Engineer: The site on this YwqK family antitoxin from Crocinitomicaceae is a stretch of strands and loops where aromatic and aliphatic side chains lie among charged ones. How does a helical minibinder cover the greasy parts while satisfying their polar neighbours?

Target: MIAQGDINKVDSQGRKQGEWKKKYDNVKVFKYTGQFKDDKPYGKFTYFRENGTCEAIIHFSNDGKLGRSKMFHTSGYLMARGKYINQKKDSIWLYFDDRGTISYQENWENGKQHGQTVYYYQPREGKLPVARYEYYNKGVLNGEFKEYHENMKLKIEGNYKDGNLHGMVKHYHPNGKLKKICRYKYAVKHGFWIFYNEDGKKVGDKLFWEGKYLKGEARKKKVAEMKAADAK

Starting binder: MKTEREALDELEVKLFSILPELFREYQELKKKLLSMSFDDDNEGSRSNIRAQIKELDKESDKIVFMIFALLFTVSA

This is the structural model for those sequences.
Amino acid sequence: MIAQGDINKVDSQGRKQGEWKKKYDNVKVFKYTGQFKDDKPYGKFTYFRENGTCEAIIHFSNDGKLGRSKMFHTSGYLMARGKYINQKKDSIWLYFDDRGTISYQENWENGKQHGQTVYYYQPREGKLPVARYEYYNKGVLNGEFKEYHENMKLKIEGNYKDGNLHGMVKHYHPNGKLKKICRYKYAVKHGFWIFYNEDGKKVGDKLFWEGKYLKGEARKKKVAEMKAADAK
Amino acid sequence: MKTEREALDELEVKLFSILPELFREYQELKKKLLSMSFDDDNEGSRSNIRAQIKELDKESDKIVFMIFALLFTVSA
């Protein structure tokens, strides 16, 4: 099979061709290896740390427009895996701790988070328990979210609207019973906040209006205004 | 002695050395965000961490864009 006499070639039209390898200045280790056809990367590119361990691998296809990437911890375990389309994160991205266990995953579209993001607890008994999920719309938190206790019971649920907490956010005790109900209007505390003990009994409430905690006469006045508005 | 092509290749390699560090920092902030209690006292702090993550996303996007741009650059 043909031995390539030259690496790092450029053809008569100035285009990168064939095998390319670059080294660090002060050590006998490649920084990267890969290959080109007509200036377009294709196939496997491997990037190295100065100590010779693999830092990243990118597989190029579709004339270099698609890059399937893996990045590695210094331990050698996978750190992250995902795809770039036209130089922007796209589709599912997986992230791993330094022992190779999945930590969280994201969905991307044209360089912006879009769709579900999921966070995980440590795996146990062949299961991968969800710690939290949330949704993005073109890079902005938007839609429902849920967070779970380590015992897999619901811990928190609510919604974001245009990056802000909006509407009701419910919290739950580890036993699964309601702990509190919070209300927000564009990230600002607004409306009744209701608190419960571990037996599921209401133990108090607070009224917030435009972020301000209303007590005494201010609360009485606002409650009366709210009742009058409802009767209309 | 250094041609435009050689200068661009050196920049590409330098940019690739930065990207994994940004990804490591990104993961640490995400881990911190997950470990924080979701309550009134932490909403501002959680929002600040999300802003830091978004800034890292912008930085990594710039690095990736430059790397890909360098890969597609045609030398005269």

Analyst: That depends on the local chemistry at each position. All the structures and binding changes here are a computational model's predictions, not observations.

Engineer: If Tyr26Arg were adopted in the binder's first helix, would it be worth keeping?

Analyst: Yes, predicted binding improves greatly. Tyr26 lies against the target's Tyr95, Tyr104 and Glu106, hydrogen bonding to the glutamate. Arginine gives up that packing but forms a salt bridge with Glu106 and a hydrogen bond to Tyr104. The charge pairing probably outweighs any repulsion from the target's nearby Lys89. Elsewhere, binder Glu43 gains a hydrogen bond to target Tyr160. This variant becomes the template, the design that substitutions are made on and compared with.

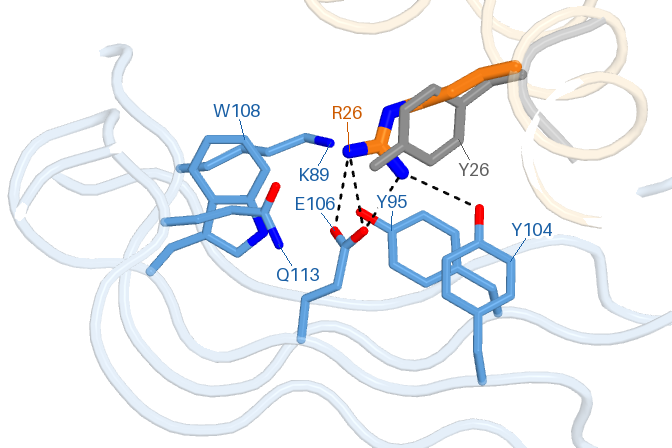
Tyr26Arg, with the old side chain in gray, the new one in orange, and target residues including Lys89, Tyr104 and Glu106 in blue. Dashes in these pictures mark polar contacts in a single prediction; the description keeps to bonds found in a majority of the models.

Engineer: What's Glu43Met, in the second helix, likely to do to binding?

Analyst: Likely nothing. Methionine loses the hydrogen bond to target Tyr160 and only grazes Leu165, which the glutamate rests against. Binder Arg50 gains a salt bridge to target Glu134 and a hydrogen bond to Tyr136, which may compensate. The template keeps Glu43.

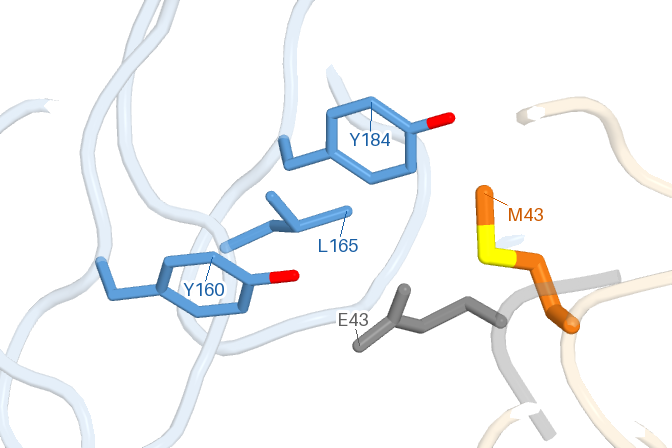
Glu43Met beside target Tyr160, Leu165 and Tyr184.

Engineer: How's binding affected by Glu43Thr?

Analyst: It isn't, really, in the model. The short threonine makes no lasting contact with the target, and binder Arg50 gains the same interactions as before. Glu43 stays, though its contacts appear dispensable.

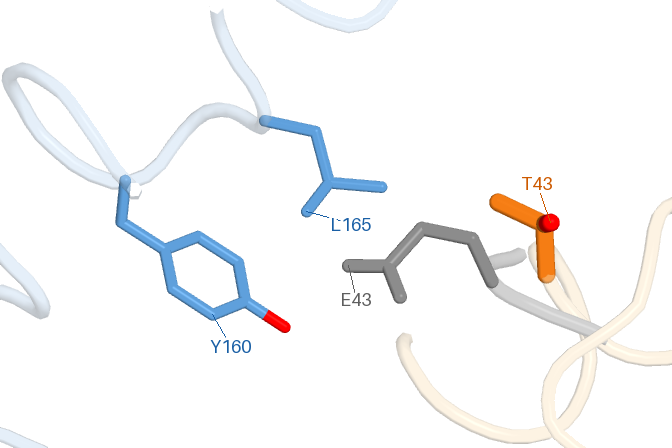
Glu43Thr with target Tyr160 and Leu165.

Engineer: Would Leu71Glu, near the end of the second helix, be worth adopting?

Analyst: No, predicted binding declines. Leucine sits against target Phe60, whereas glutamate only brushes residues such as Tyr32, Phe36 and Tyr47. Binder Phe72 also loses Phe60. A carboxylate is costly to strip of water, and this largely aromatic patch probably offers little in return. Leu71 stays.

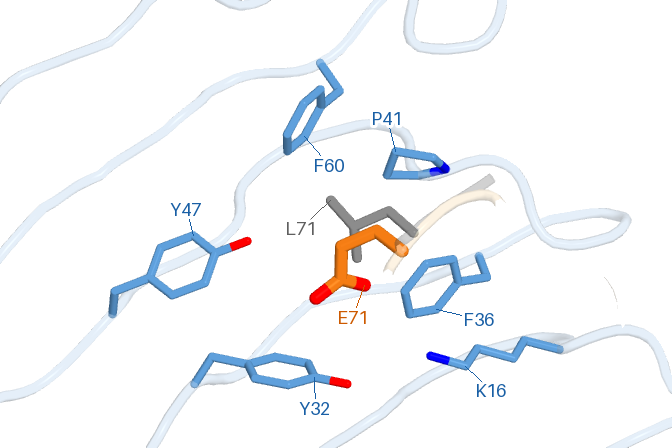
Leu71Glu among target residues including Tyr32, Phe36, Tyr47 and Phe60.

Engineer: What's Phe16Met, in the first helix, likely to do?

Analyst: Likely enhance binding. Both side chains nestle against the target's Tyr47, Ala56 and Ile58, so the contacts alone don't explain the gain. A flexible methionine may fit this hydrophobic spot more comfortably than a rigid ring. The template now carries Tyr26Arg/Phe16Met.

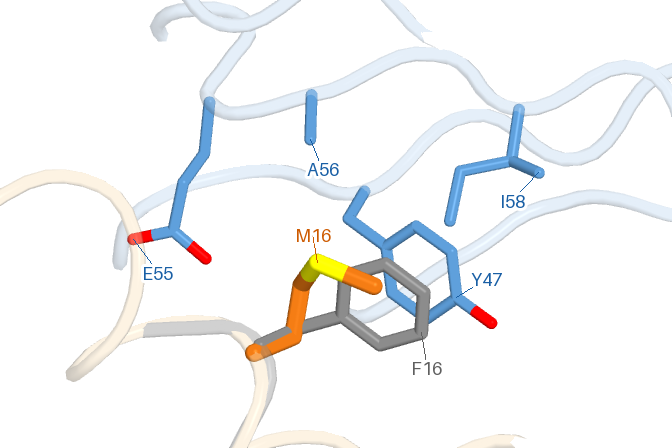
Phe16Met with target Tyr47, Glu55, Ala56 and Ile58.

Engineer: How's binding affected by Asp61Gln, in the second helix?

Analyst: Hardly at all, by prediction. Asp61 has no consistent partner, while glutamine reaches the target's Lys88 and hydrogen bonds to the backbone of Gln87. Such a bond may merely replace one with water. The template is unchanged.

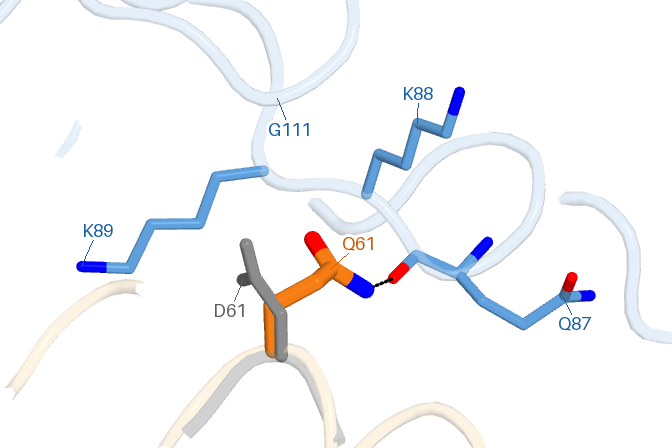
Asp61Gln near target Gln87, Lys88 and Lys89.

Engineer: If Asp41Asn were made in the loop between the helices, would it be worth keeping?

Analyst: Not especially; computed binding barely changes. The neutral amide gives up aspartate's salt bridge to target Lys189 and finds no stable replacement. That suggests the bridge is worth little, as is common for charge pairs exposed to water. Asp41 stays.

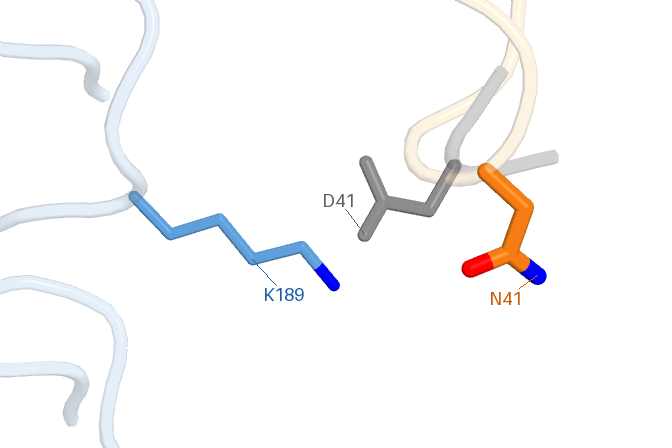
Asp41Asn and target Lys189.

Engineer: What's Arg24Lys, in the first helix, likely to do to binding?

Analyst: Likely nothing. Either side chain is positive and only skims target Met79. Binder Gln27 shifts its hydrogen bond from the backbone of target Met79 to that of Phe96, with no evident net effect. The template keeps Arg24.

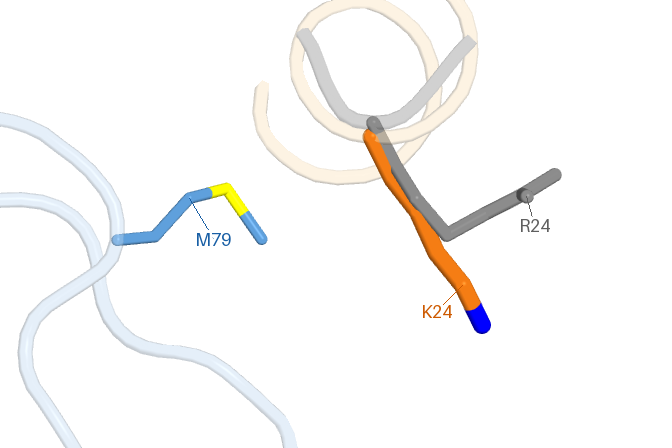
Arg24Lys next to target Met79.

Engineer: How's binding affected by Leu34Phe, farther along that helix?

Analyst: The prediction stays about level. Phenylalanine keeps leucine's contact with target Tyr119 and extends to Ala131 and Arg132. There seems to be room for a ring, but touching more of the target brings no clear benefit here, so Leu34 remains.

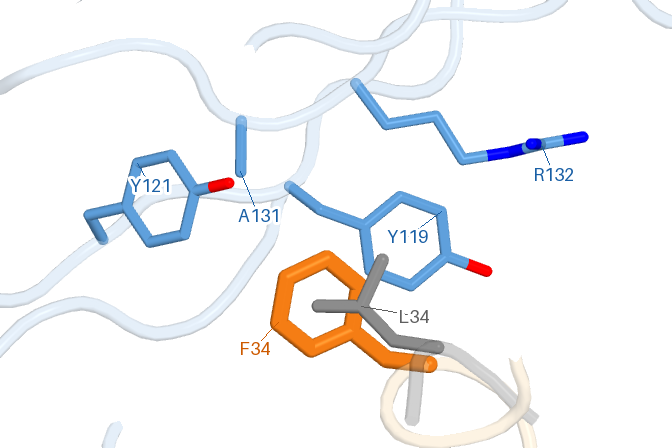
Leu34Phe with target Tyr119, Tyr121, Ala131 and Arg132.

Engineer: Would Asp41Glu be worth keeping?

Analyst: Not especially; modelled binding is much the same. The longer side chain retains the negative charge but doesn't hold the salt bridge to target Lys189. As with asparagine, losing it seems to cost little. The template still has Asp41.

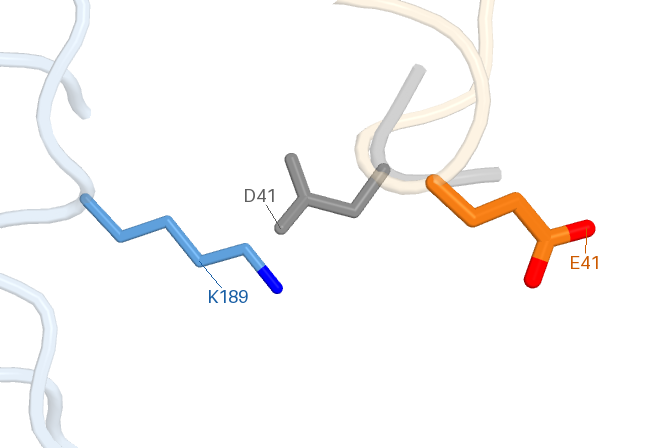
Asp41Glu alongside target Lys189.

Engineer: What's Leu19Gln, in the first helix, likely to do to binding?

Analyst: Likely diminish it, and severely. Leucine rests on target Met71, while glutamine makes no steady contact. The disturbance spreads along the binder's helix: Met16 loses target Ile58, and Glu12 loses its hydrogen bond and packing with target Tyr47. Leucine's nonpolar contact probably helps seat this whole stretch, which a polar amide does poorly. Leu19 stays.

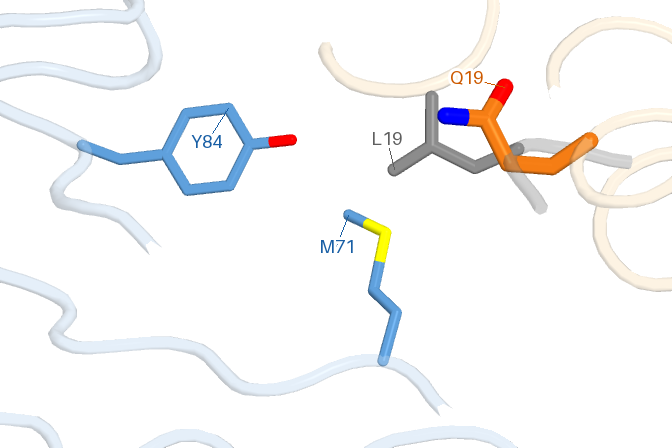
Leu19Gln with target Met71 and Tyr84.

Engineer: How's binding affected by Met16Tyr?

Analyst: Very negatively, the model predicts. Tyrosine keeps the contact with target Tyr47 but loses Ala56 and Ile58, and binder Glu12 again parts from Tyr47. Phenylalanine reaches all those residues, so a ring alone can't account for this. The added hydroxyl probably makes the side chain too long or too polar for the spot. The template keeps Met16.

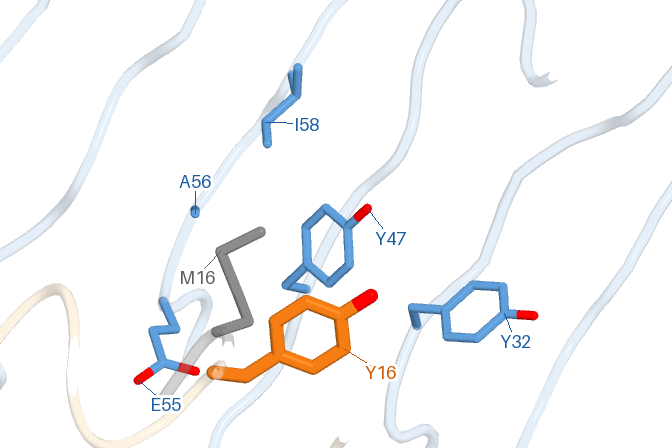
Met16Tyr among target residues including Tyr47, Ala56 and Ile58.

Engineer: If Asp57Tyr were adopted in the second helix, would it be worth keeping?

Analyst: No, predicted binding falls steeply. Aspartate only brushes the target's Lys89 and Trp108. Tyrosine presses against Trp108 and Glu106 and hydrogen bonds to the latter, but binder Phe23 loses target Lys89 and Trp93, and binder Met16 loses Ile58. The ring may crowd the area around Glu106, already the partner of binder Arg26 and Lys30, and unsettle the first helix. Asp57 stays.

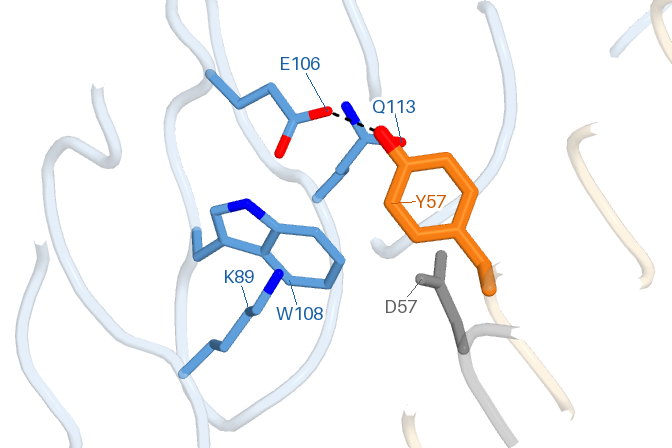
Asp57Tyr near target Lys89, Glu106 and Trp108.

Engineer: What's Lys2Tyr, at the binder's N-terminus, likely to do to binding?

Analyst: Likely nothing. The salt bridge to target Asp25 disappears, and tyrosine settles on no partner. This looks like another peripheral charge pair that contributes little. The template is unchanged.

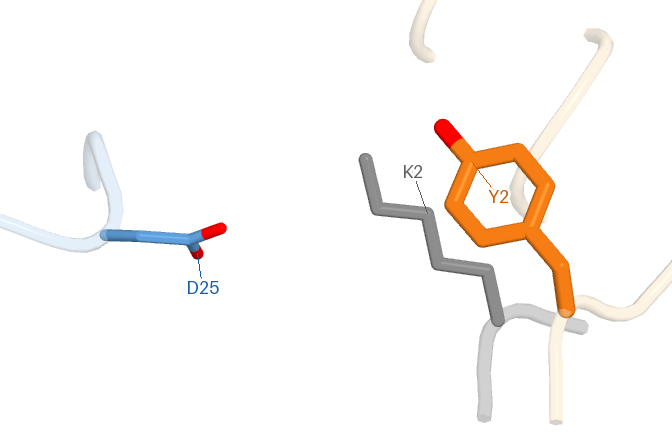
Lys2Tyr and target Asp25.

Engineer: How's binding affected by Phe38Gly, in the connecting loop?

Analyst: Scarcely, according to the prediction. Phenylalanine lies against the target's Phe145, Ile156, Leu165 and His171, while glycine has only glancing contact with that area. Removing a well-packed ring would ordinarily be costly, and the contacts don't explain why it isn't here. Phe38 is retained.

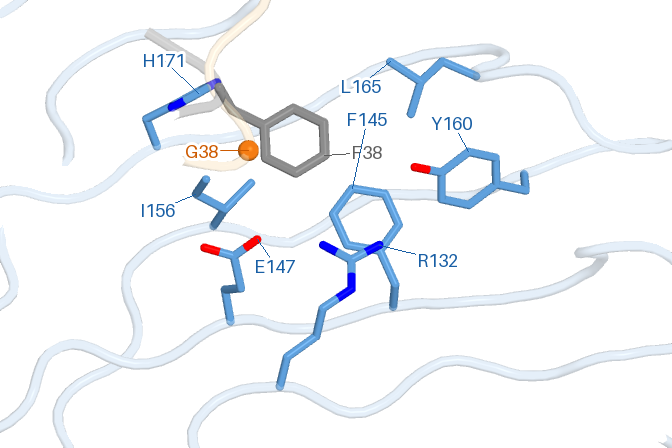
Phe38Gly with target residues including Phe145, Ile156, Leu165 and His171.

Engineer: Would Arg26Tyr be worth keeping, with Met16 in place?

Analyst: No, binding is expected to decline. Tyrosine regains its packing with target Tyr95, Tyr104 and Glu106 and its hydrogen bond to the glutamate, but the salt bridge is gone. Binder Lys54 also loses a hydrogen bond to the backbone of target Gly139. Arginine is favored with either phenylalanine or methionine at position 16, which supports the charge-pairing explanation. Arg26 stays.

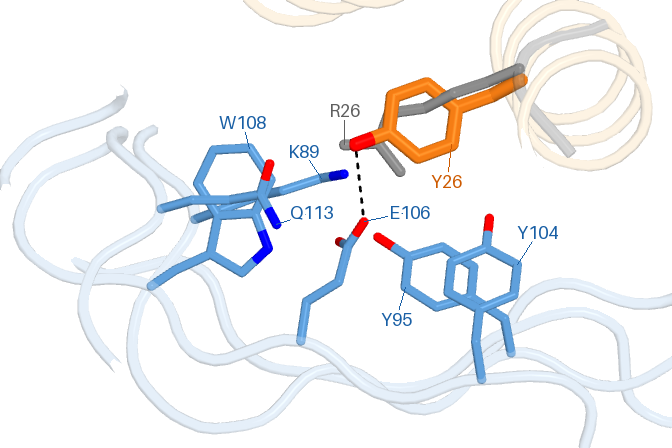
Arg26Tyr with target residues including Lys89, Tyr95, Tyr104 and Glu106.

Engineer: Which design comes out best overall?

Analyst: The template with Tyr26Arg/Phe16Met. It is predicted to bind far better than the starting design, and its interface is modelled with confidence.

Its sequence: MKTEREALDELEVKLMSILPELFRERQELKKKLLSMSFDDDNEGSRSNIRAQIKELDKESDKIVFMIFALLFTVSA

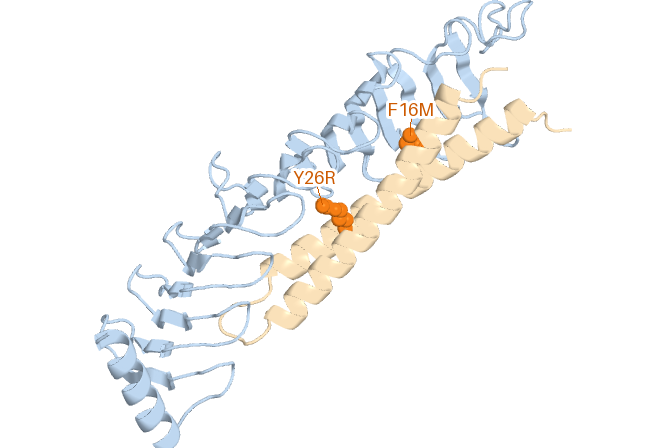
The whole final complex, with the target in pale blue, the binder in pale orange, and the side chains of Met16 and Arg26 as orange spheres.

Engineer: So what does this target want from a binder?

Analyst: The predictions favor a closely fitted first helix, with methionine at binder position 16 against target Tyr47, Ala56 and Ile58, leucine at 19 against Met71, and arginine at 26 paired with Glu106. On the second helix, they favor a nonpolar leucine at 71 against target Phe60. Binder Phe23, Gln27, Lys30, Phe68 and Phe72 also sit in the modelled interface, though no substitution tests them directly.

Binder positions 2, 24, 34, 38, 41, 43 and 61 tolerate the substitutions tried, so individual contacts gained or lost there seem to matter little. The predictions argue against glutamine at 19 and glutamate at 71, which put polar groups on hydrophobic patches, and against tyrosine at 26, which forfeits the charge pair. They also disfavor tyrosine at 16 or 57, where its bulk or hydroxyl appears to disturb the packing of the first helix.